# Side-chain substitutions in a minibinder against a BD-FAE-like domain-containing protein

The target was a BD-FAE-like domain-containing protein from Nitratireductor.

Target sequence: MVIYAHGGGWVKGSRKKVYSLPEWLTARGYVLVAIDYRKVPQTTIDGQVNDLSAAISWVRSNISRYGGDPSRIVLMGHSAGAHLVAMAAARNVAGSVRGVIPNDVQAYDMVAYAGMRGSLGYPYINAFGSDPNDWVRWSPVTYARRGSGFPPHLFLHSGSNGARRKALTNGYANLLKARGARAAVFDGGRYTHGSIARKLGQPGDPATVTIERFLAQVTR

Starting binder sequence: MTLEEREEELIREFRGPFIFIDPVDLRMIVTSARGDELIYELTPSSNDGDSPRNLKPTIVEVRRRR

In silico complex, binder last:
Amino acid sequence: MVIYAHGGGWVKGSRKKVYSLPEWLTARGYVLVAIDYRKVPQTTIDGQVNDLSAAISWVRSNISRYGGDPSRIVLMGHSAGAHLVAMAAARNVAGSVRGVIPNDVQAYDMVAYAGMRGSLGYPYINAFGSDPNDWVRWSPVTYARRGSGFPPHLFLHSGSNGARRKALTNGYANLLKARGARAAVFDGGRYTHGSIARKLGQPGDPATVTIERFLAQVTR
Amino acid sequence: MTLEEREEELIREFRGPFIFIDPVDLRMIVTSARGDELIYELTPSSNDGDSPRNLKPTIVEVRRRR
């Protein structure tokens, strides 16, 4: 089964950001749980991670009633949601999951991002603020450096922001490998930030095929 | 039939449902492939700021597509 976190720069987003995921995944026999979460500034990124953790806990306790298998949970997210699922896994607050699919975000290491770009800028400044301690606190890399036993990850990145997005994604994937986790990266350089999510479920879409293979492997 | 009995009947028919969990509006919607819906109100176990919350669903509506 799949738990999905939508995007929206940590400040926006709704059930509309699921595109073709329900039709695609339910047709393959997966239960799909799409979560909403509280938004910045009404909460912080910690509150959003806690909303995701609470949803995962509910799924684990209740999903078998609805035909889901709580032993076969995969987390997936796009944009801000990709950051949140990576955070939940890195902080070990997701519990036992079979895999994590962060789809297209730069926010794995916000100190490195700020260094490469020269500043946070929009939309990151709205969610992470100007205090570098919060950048450290809300970067998955901070927790993955010390951890072990991470689930398999499949990262996807788009062509947006070119070399920086690729470098940050590969850098985090390589850190997970160094910590003993399986990690793969789909190079979505042909996609925009939006199209890499919007095209999921379309027949013959390479990102879709890659995710289907990963889902089959980790939910065996 | 009671609401809970209608809920259970529809759940037995589900294959690969889509579930939307909304901790902001305190709602959960379970949708079948056919477009049938179970609509729940969510009751949180905690109301403090950034604290983790368990969400307890209570069925409030069952909608069957024709």
């Amino acid at each position: 089964m799949v738990i999905y976190a939508h995007g929206g720069g940590w400040v926006k987003g709704s059930r509309k950001k699921v595109y073709s995921l329900p039709e695609w995944l339910t047709a393959r026999g997966y239960v799909l749980v799409a979560i909403d979460y509280r938004k910045v500034p009404q909460t912080t990124i910690d509150g959003q991670v806690n909303d995701l953790s609470a949803a995962i806990s509910w799924v684990r306790s209740n999903i078998s009633r609805y035909g889901g298998d709580p032993s076969r949970i995969v987390l997936m997210g796009h944009s801000a949601g990709a950051h949140l699922v990576a955070m939940a896994a890195a902080r070990n607050v997701a519990g036992s999951v079979r895999g994590v699919i962060p789809n297209d975000v730069q926010a794995y290491d916000m100190v490195a991002y700020a260094g490469m770009r020269g500043s946070l800028g929009y939309p990151y400044i709205n969610a992470f603020g100007s205090d570098p301690n919060d950048w450290v606190r809300w970067s998955p890399v901070t927790y993955a450096r010390r951890g072990s036993g991470f689930p398999p990850h499949l990262f996807l990145h788009s062509g947006s922001n070119g070399a920086r997005r690729k470098a940050l994604t590969n850098g985090y994937a390589n850190l997970l490998k160094a910590r003993g986790a399986r990690a793969a990266v789909f190079d979505g350089g042909r996609y925009t930030h939006g199209s890499i999510a919007r095209k999921l479920g379309q027949p013959g879409d390479p990102a879709t095929v890659t995710i289907e293979r990963f889902l089959a492997q980790v939910t065996r | 039939m009671t609401l809970e009995e209608r809920e259970e009947e529809l759940i037995r028919e589900f294959r690969g449902p889509f579930i939307f969990i909304d901790p902001v509006d305190l709602r959960m919607i379970v949708t079948s492939a056919r477009g049938d819906e179970l609509i729940y109100e969510l009751t949180p176990s905690s109301n403090d700021g950034d604290s983790p919350r368990n969400l307890k669903p209570t069925i409030v509506e069952v909608r069957r597509r024709r």

All structures and outcomes described here came from computed predictions, and none was measured.

1. Swapped into the starting design, the loop substitution R53E was predicted to impair binding. Binder R53 had lain near the like-charged target R38, whereas the glutamate rested against target A54. Reversing the charge might have turned a repulsion into an attraction, but no salt bridge to R38 appeared. The contacts did not explain the loss, and the starting design remained the parent, the best design so far.

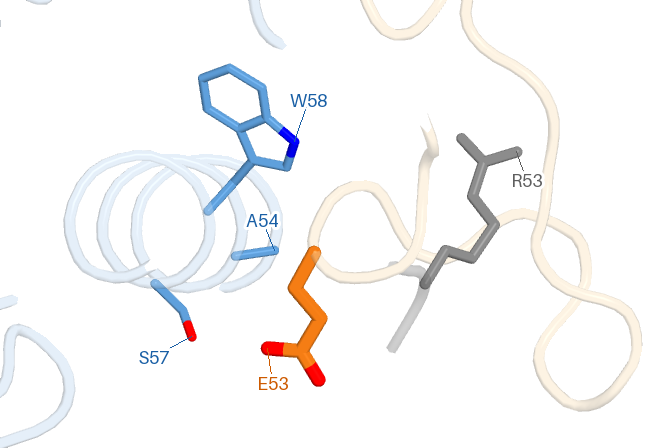
Binder R53E near target A54, S57 and W58, with the old binder laid onto the new pose, the old side chain in gray, the new in orange and target residues in blue. The close-ups each come from a single predicted structure, whose polar contacts are dashed; only those that persist from model to model count as bonds in the text.

2. With L38S in its third strand, the binder appeared in the models to underperform the parent by a wide margin. The leucine had only grazed target Y66, yet the variant could not be placed reliably on the target. So slight a contact seemed unlikely to account for the loss. Leucine may instead have supported the binder's own fold, which a small polar serine would do poorly. The substitution was dropped.

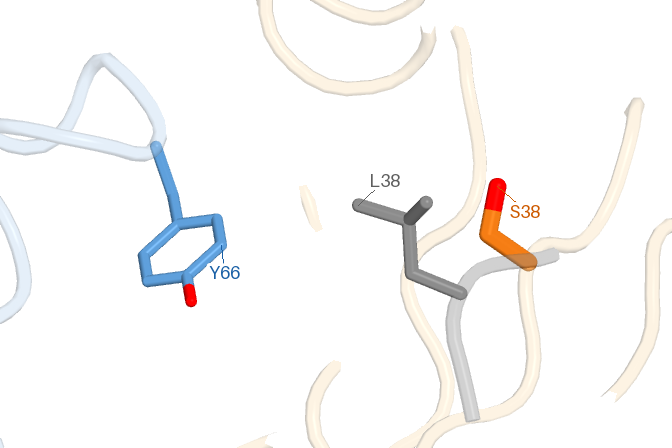
Binder L38S beside target Y66.

3. The Y40W variant, also altered in the third strand, was computed to be a far weaker binder than the parent. Binder Y40 had both packed against target Y66 and hydrogen-bonded to it; with tryptophan, no dependable binding arrangement emerged. The indole is bulkier and lacks the hydroxyl, so it may have suited neither the space nor the hydrogen bond. Tyrosine was retained.

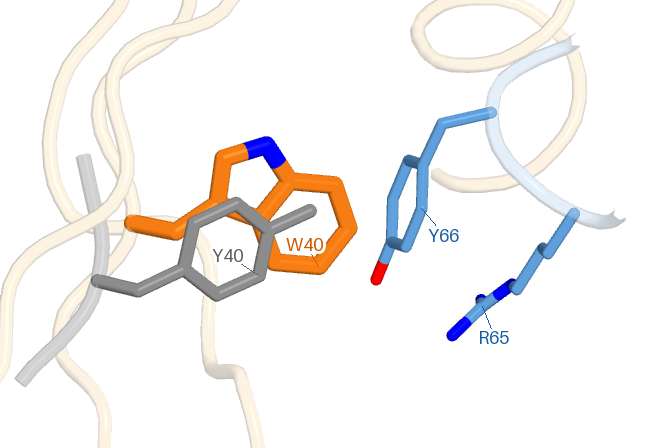
Binder Y40W with target R65 and Y66.

4. Together, E8Q, M28F and G49S were expected to weaken the complex. In the parent, E8 in the first helix formed a salt bridge with target R65, M28 in the second strand lay against target W58, and loop residue G49 brushed target R38. The variant's placement was too uncertain to yield new contacts. Removing a charge or exchanging flexible methionine for a rigid ring could each have been costly, but the round isolated no cause, and none of the three was kept.

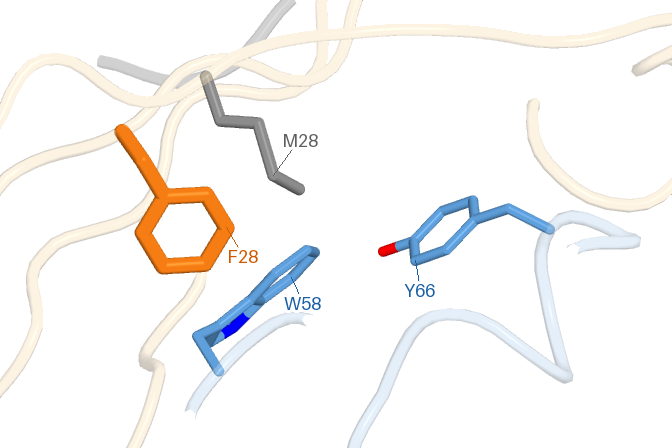
Binder M28F with target W58 and Y66.

5. The predicted effect of V24I, in the loop after the first strand, was positive. Valine had packed against target R38, and isoleucine, longer by one carbon, reached target Y37 as well. Elsewhere, binder M28 gained contact with target Y66, and the backbone of binder L55 formed a hydrogen bond to target W58. The extra nonpolar surface probably improved the local fit and may have shifted how the binder sat. This variant became the parent.

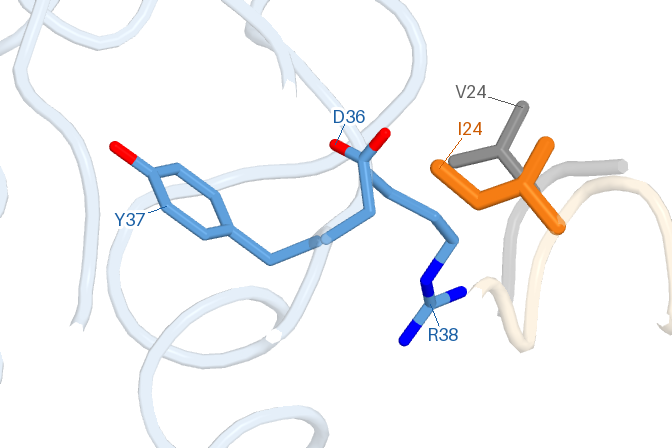
Binder V24I with target D36, Y37 and R38.

6. The loop substitution P52V, compared with the new parent, was predicted to reduce affinity. Proline had rested on target A54, while valine touched both A54 and A55 of the same target helix. The broader contact thus brought no net benefit, and nothing in the contacts accounted for the decline. The parent was unchanged.

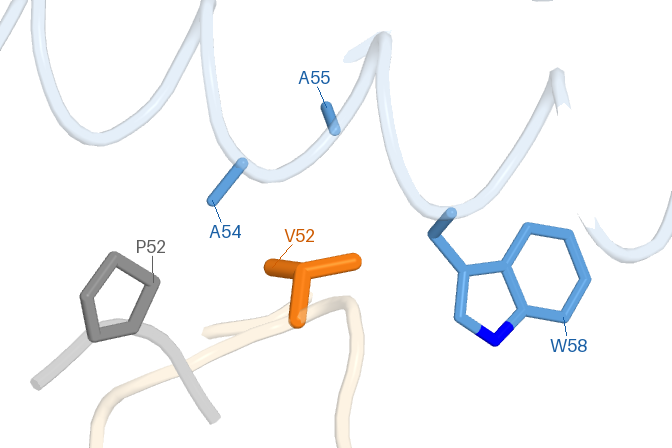
Binder P52V with target A54, A55 and W58, the old binder laid onto the new pose.

7. Introduced into the loop before the first strand, G16S greatly boosted modelled binding. Glycine had only skimmed target T26, G29, Y30 and V31. Serine packed against T26 and G29 and hydrogen-bonded to the backbone of G29. A short hydroxyl side chain suits exposed backbone, and it plausibly anchored the binder just where its chain began to pair with the target's strand. The substitution was carried forward alongside V24I.

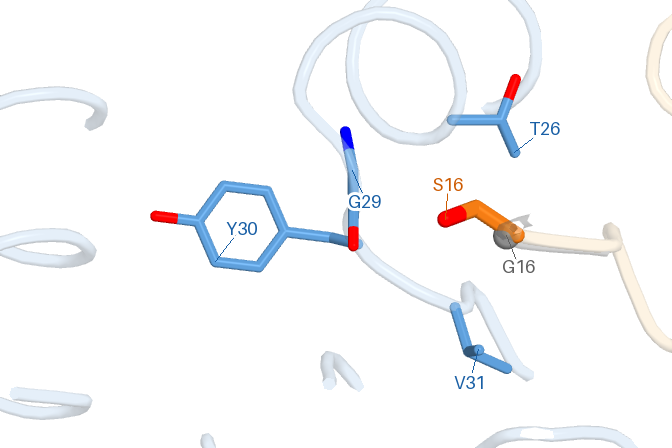
Binder G16S with target T26, G29, Y30 and V31.

8. With the loop substitutions A33Q, P52V and R53E in place, the binder appeared to match the parent in predicted binding. Binder Q33 packed against target T26 and hydrogen-bonded to its backbone, where alanine had made no lasting contact. Binder V52 settled onto target A54, which proline now only grazed. In this parent, R53 hydrogen-bonded to target S53 and lay against target A54 and S57; glutamate kept only the S57 contact. Binder S16 also gained target Y30, while binder P17 lost target V31. Gains and losses may have cancelled, and the parent stood.

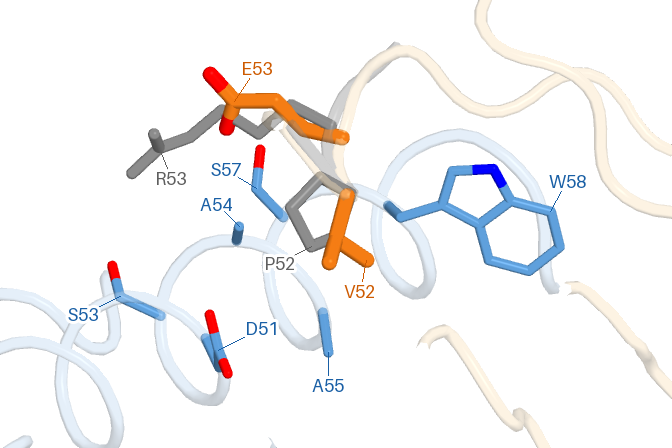
Binder R53E and P52V with target D51, S53, A54, A55, S57 and W58.

9. The R53E variant of the same parent was predicted to be a weaker binder. Arginine's hydrogen bond to target S53 and its packing against target A54 and S57 gave way to glancing contacts with target A54 and W58. As in round 1, glutamate alone was unfavorable, perhaps because the shorter, acidic side chain lay less well along this target helix. Arginine stayed.

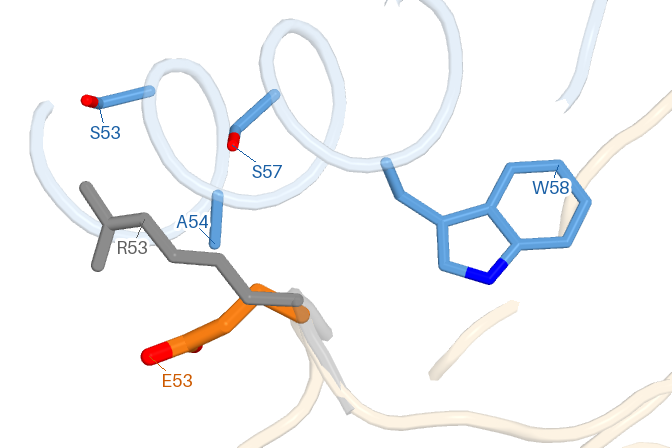
Binder R53E with target S53, A54, S57 and W58.

10. The combination of E7N, I19N and I24L was expected to weaken the complex severely. In the parent, helix residue E7 formed a salt bridge with target R65, and loop residue I24 lay against target Y37 and R38. Binder I19, in the first strand, paired through its backbone with target L32 and A34 while its side chain met target V33 and Y66. The variant had no trustworthy placement. A polar asparagine in that nonpolar strand position was a plausible culprit, though its effect could not be separated from the lost charge or the reshaped side chain at 24. All three were discarded.

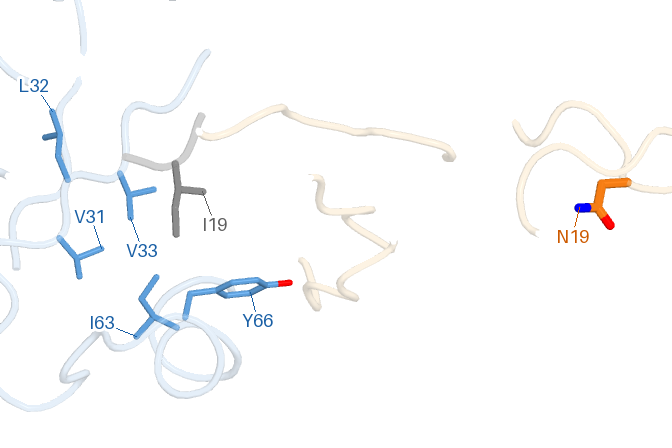
Binder I19N with target V31, L32, V33, I63 and Y66, the variant laid onto the parent's pose.

11. The computed effect of R65K, near the binder's C-terminus, was neutral. Neither arginine nor lysine made a persistent contact with the target, and the exchange preserved the positive charge, so there was presumably little to disturb. The parent was retained.

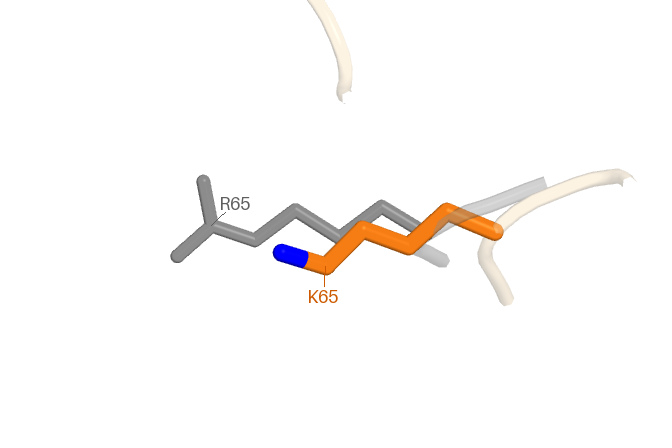
Binder R65K, with no target residue close enough to be drawn.

12. The loop substitution L55S was predicted to reduce affinity sharply relative to the parent. The backbone hydrogen bond to target W58 survived, and binder D22 even gained a salt bridge with target R15. The interface contacts therefore left the loss unexplained, and the variant was set aside.

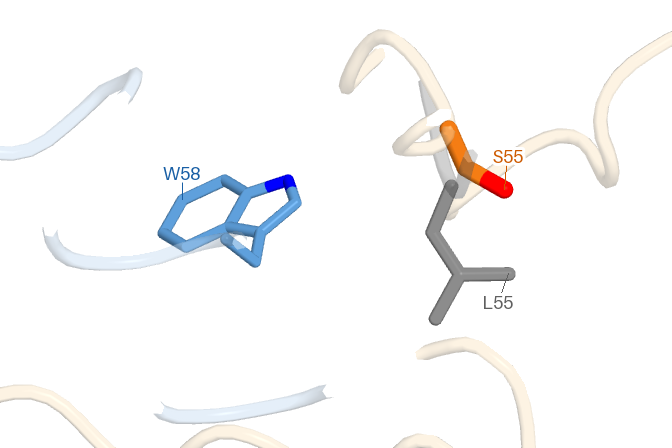
Binder L55S beside target W58.

13. Swapped into the parent together, F20Y, L38F and R53L did not appreciably alter predicted binding. In the first strand, binder Y20 kept phenylalanine's contacts with target R15, A34 and D36 and added a hydrogen bond to D36. Binder F38 lost leucine's faint contact with target Y66, and binder L53 gave up arginine's interactions for a light touch on target W58. Binder S16 also lost its packing against target T26 and its bond to the target G29 backbone, and binder I19 parted from target Y66. The new hydrogen bond may have offset these losses, but it was never tested alone. The parent was kept.

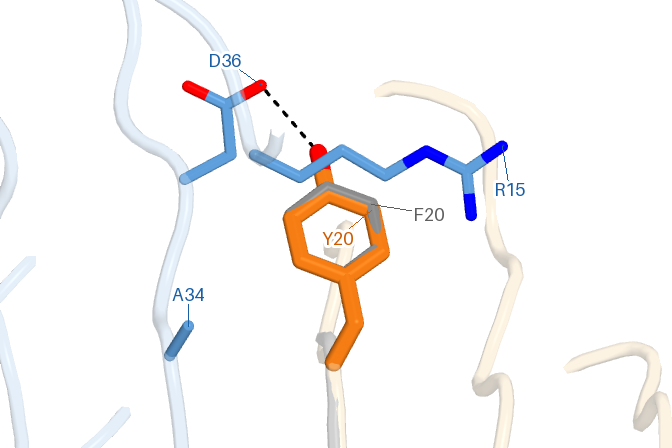
Binder F20Y with target R15, A34 and D36.

14. With F18I, R53S and L55F in place, the modelled binder fell far short of the parent. In the first strand, binder F18 had covered target P22, L32 and A34; isoleucine kept the first two but exchanged A34 for target T26. Serine at binder position 53 retained only the contact with target A54, and binder F55 merely brushed target W58, without the backbone hydrogen bond. Binder F20 lost target D36, although binder D22 gained packing and a salt bridge with target R15. Looser contact at the strand, the loop or both could have been responsible, and the set was rejected.

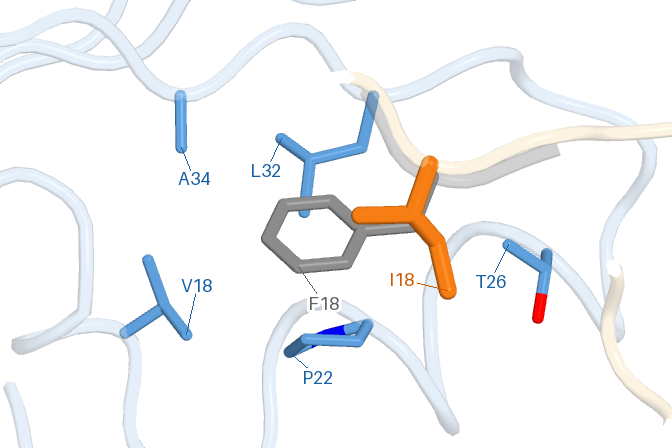
Binder F18I with target V18, P22, T26, L32 and A34.

15. The variant carrying the loop substitutions F14L, P52V and L55S was predicted to be a far stronger binder than the parent. Binder L14 packed against target Y66 as phenylalanine had, and binder V52 covered target A54 and A55, where proline had only skimmed A54. Binder S55 kept the backbone hydrogen bond to target W58 and added a side-chain one, absent in round 12. Binder L42 also came to rest on W58. Since P52V and L55S had each been unfavorable alone, their effects apparently depended on context. They may have reshaped their shared loop together, though a contribution from F14L could not be excluded. All three were kept.

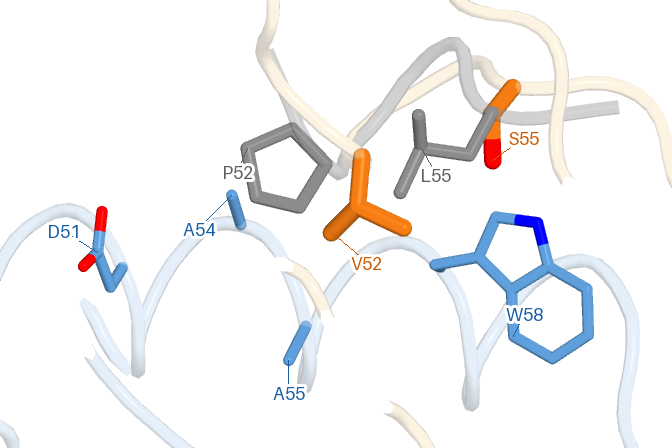
Binder P52V and L55S with target D51, A54, A55 and W58.

The best design overall was that of round 15. It carried F14L, G16S, V24I, P52V and L55S, had a confidently modelled interface, and was predicted to bind far better than the starting design.

Final binder sequence: MTLEEREEELIRELRSPFIFIDPIDLRMIVTSARGDELIYELTPSSNDGDSVRNSKPTIVEVRRRR

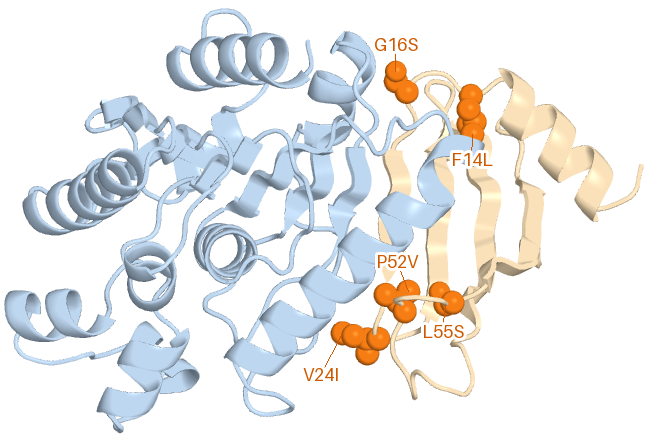
The whole final complex, with the target in pale blue, the binder in pale orange and side chains that differ from the start as orange spheres.

Against this target, the predictions favored a binder whose backbone at P17, I19 and I21 paired with target L32, A34 and D36, with nonpolar side chains at 19 and 21 and aromatic ones at 18 and 20. A small hydrogen-bonding serine at binder position 16 and an isoleucine at 24 each improved predicted binding at the ends of that segment. Target W58 and Y66 were covered by largely nonpolar binder residues, including I11, L14, M28, V30, Y40, L42 and P57, while acidic binder E7 and E8 met target R65. Along the target helix from S53 to W58, the predictions favored binder V52, R53 and S55 as a set, in the presence of L14. They disfavored serine at binder position 38, tryptophan at 40, and R53E, P52V or L55S made singly, as well as the combinations that removed a glutamate at 7 or 8 or replaced F18 or I19.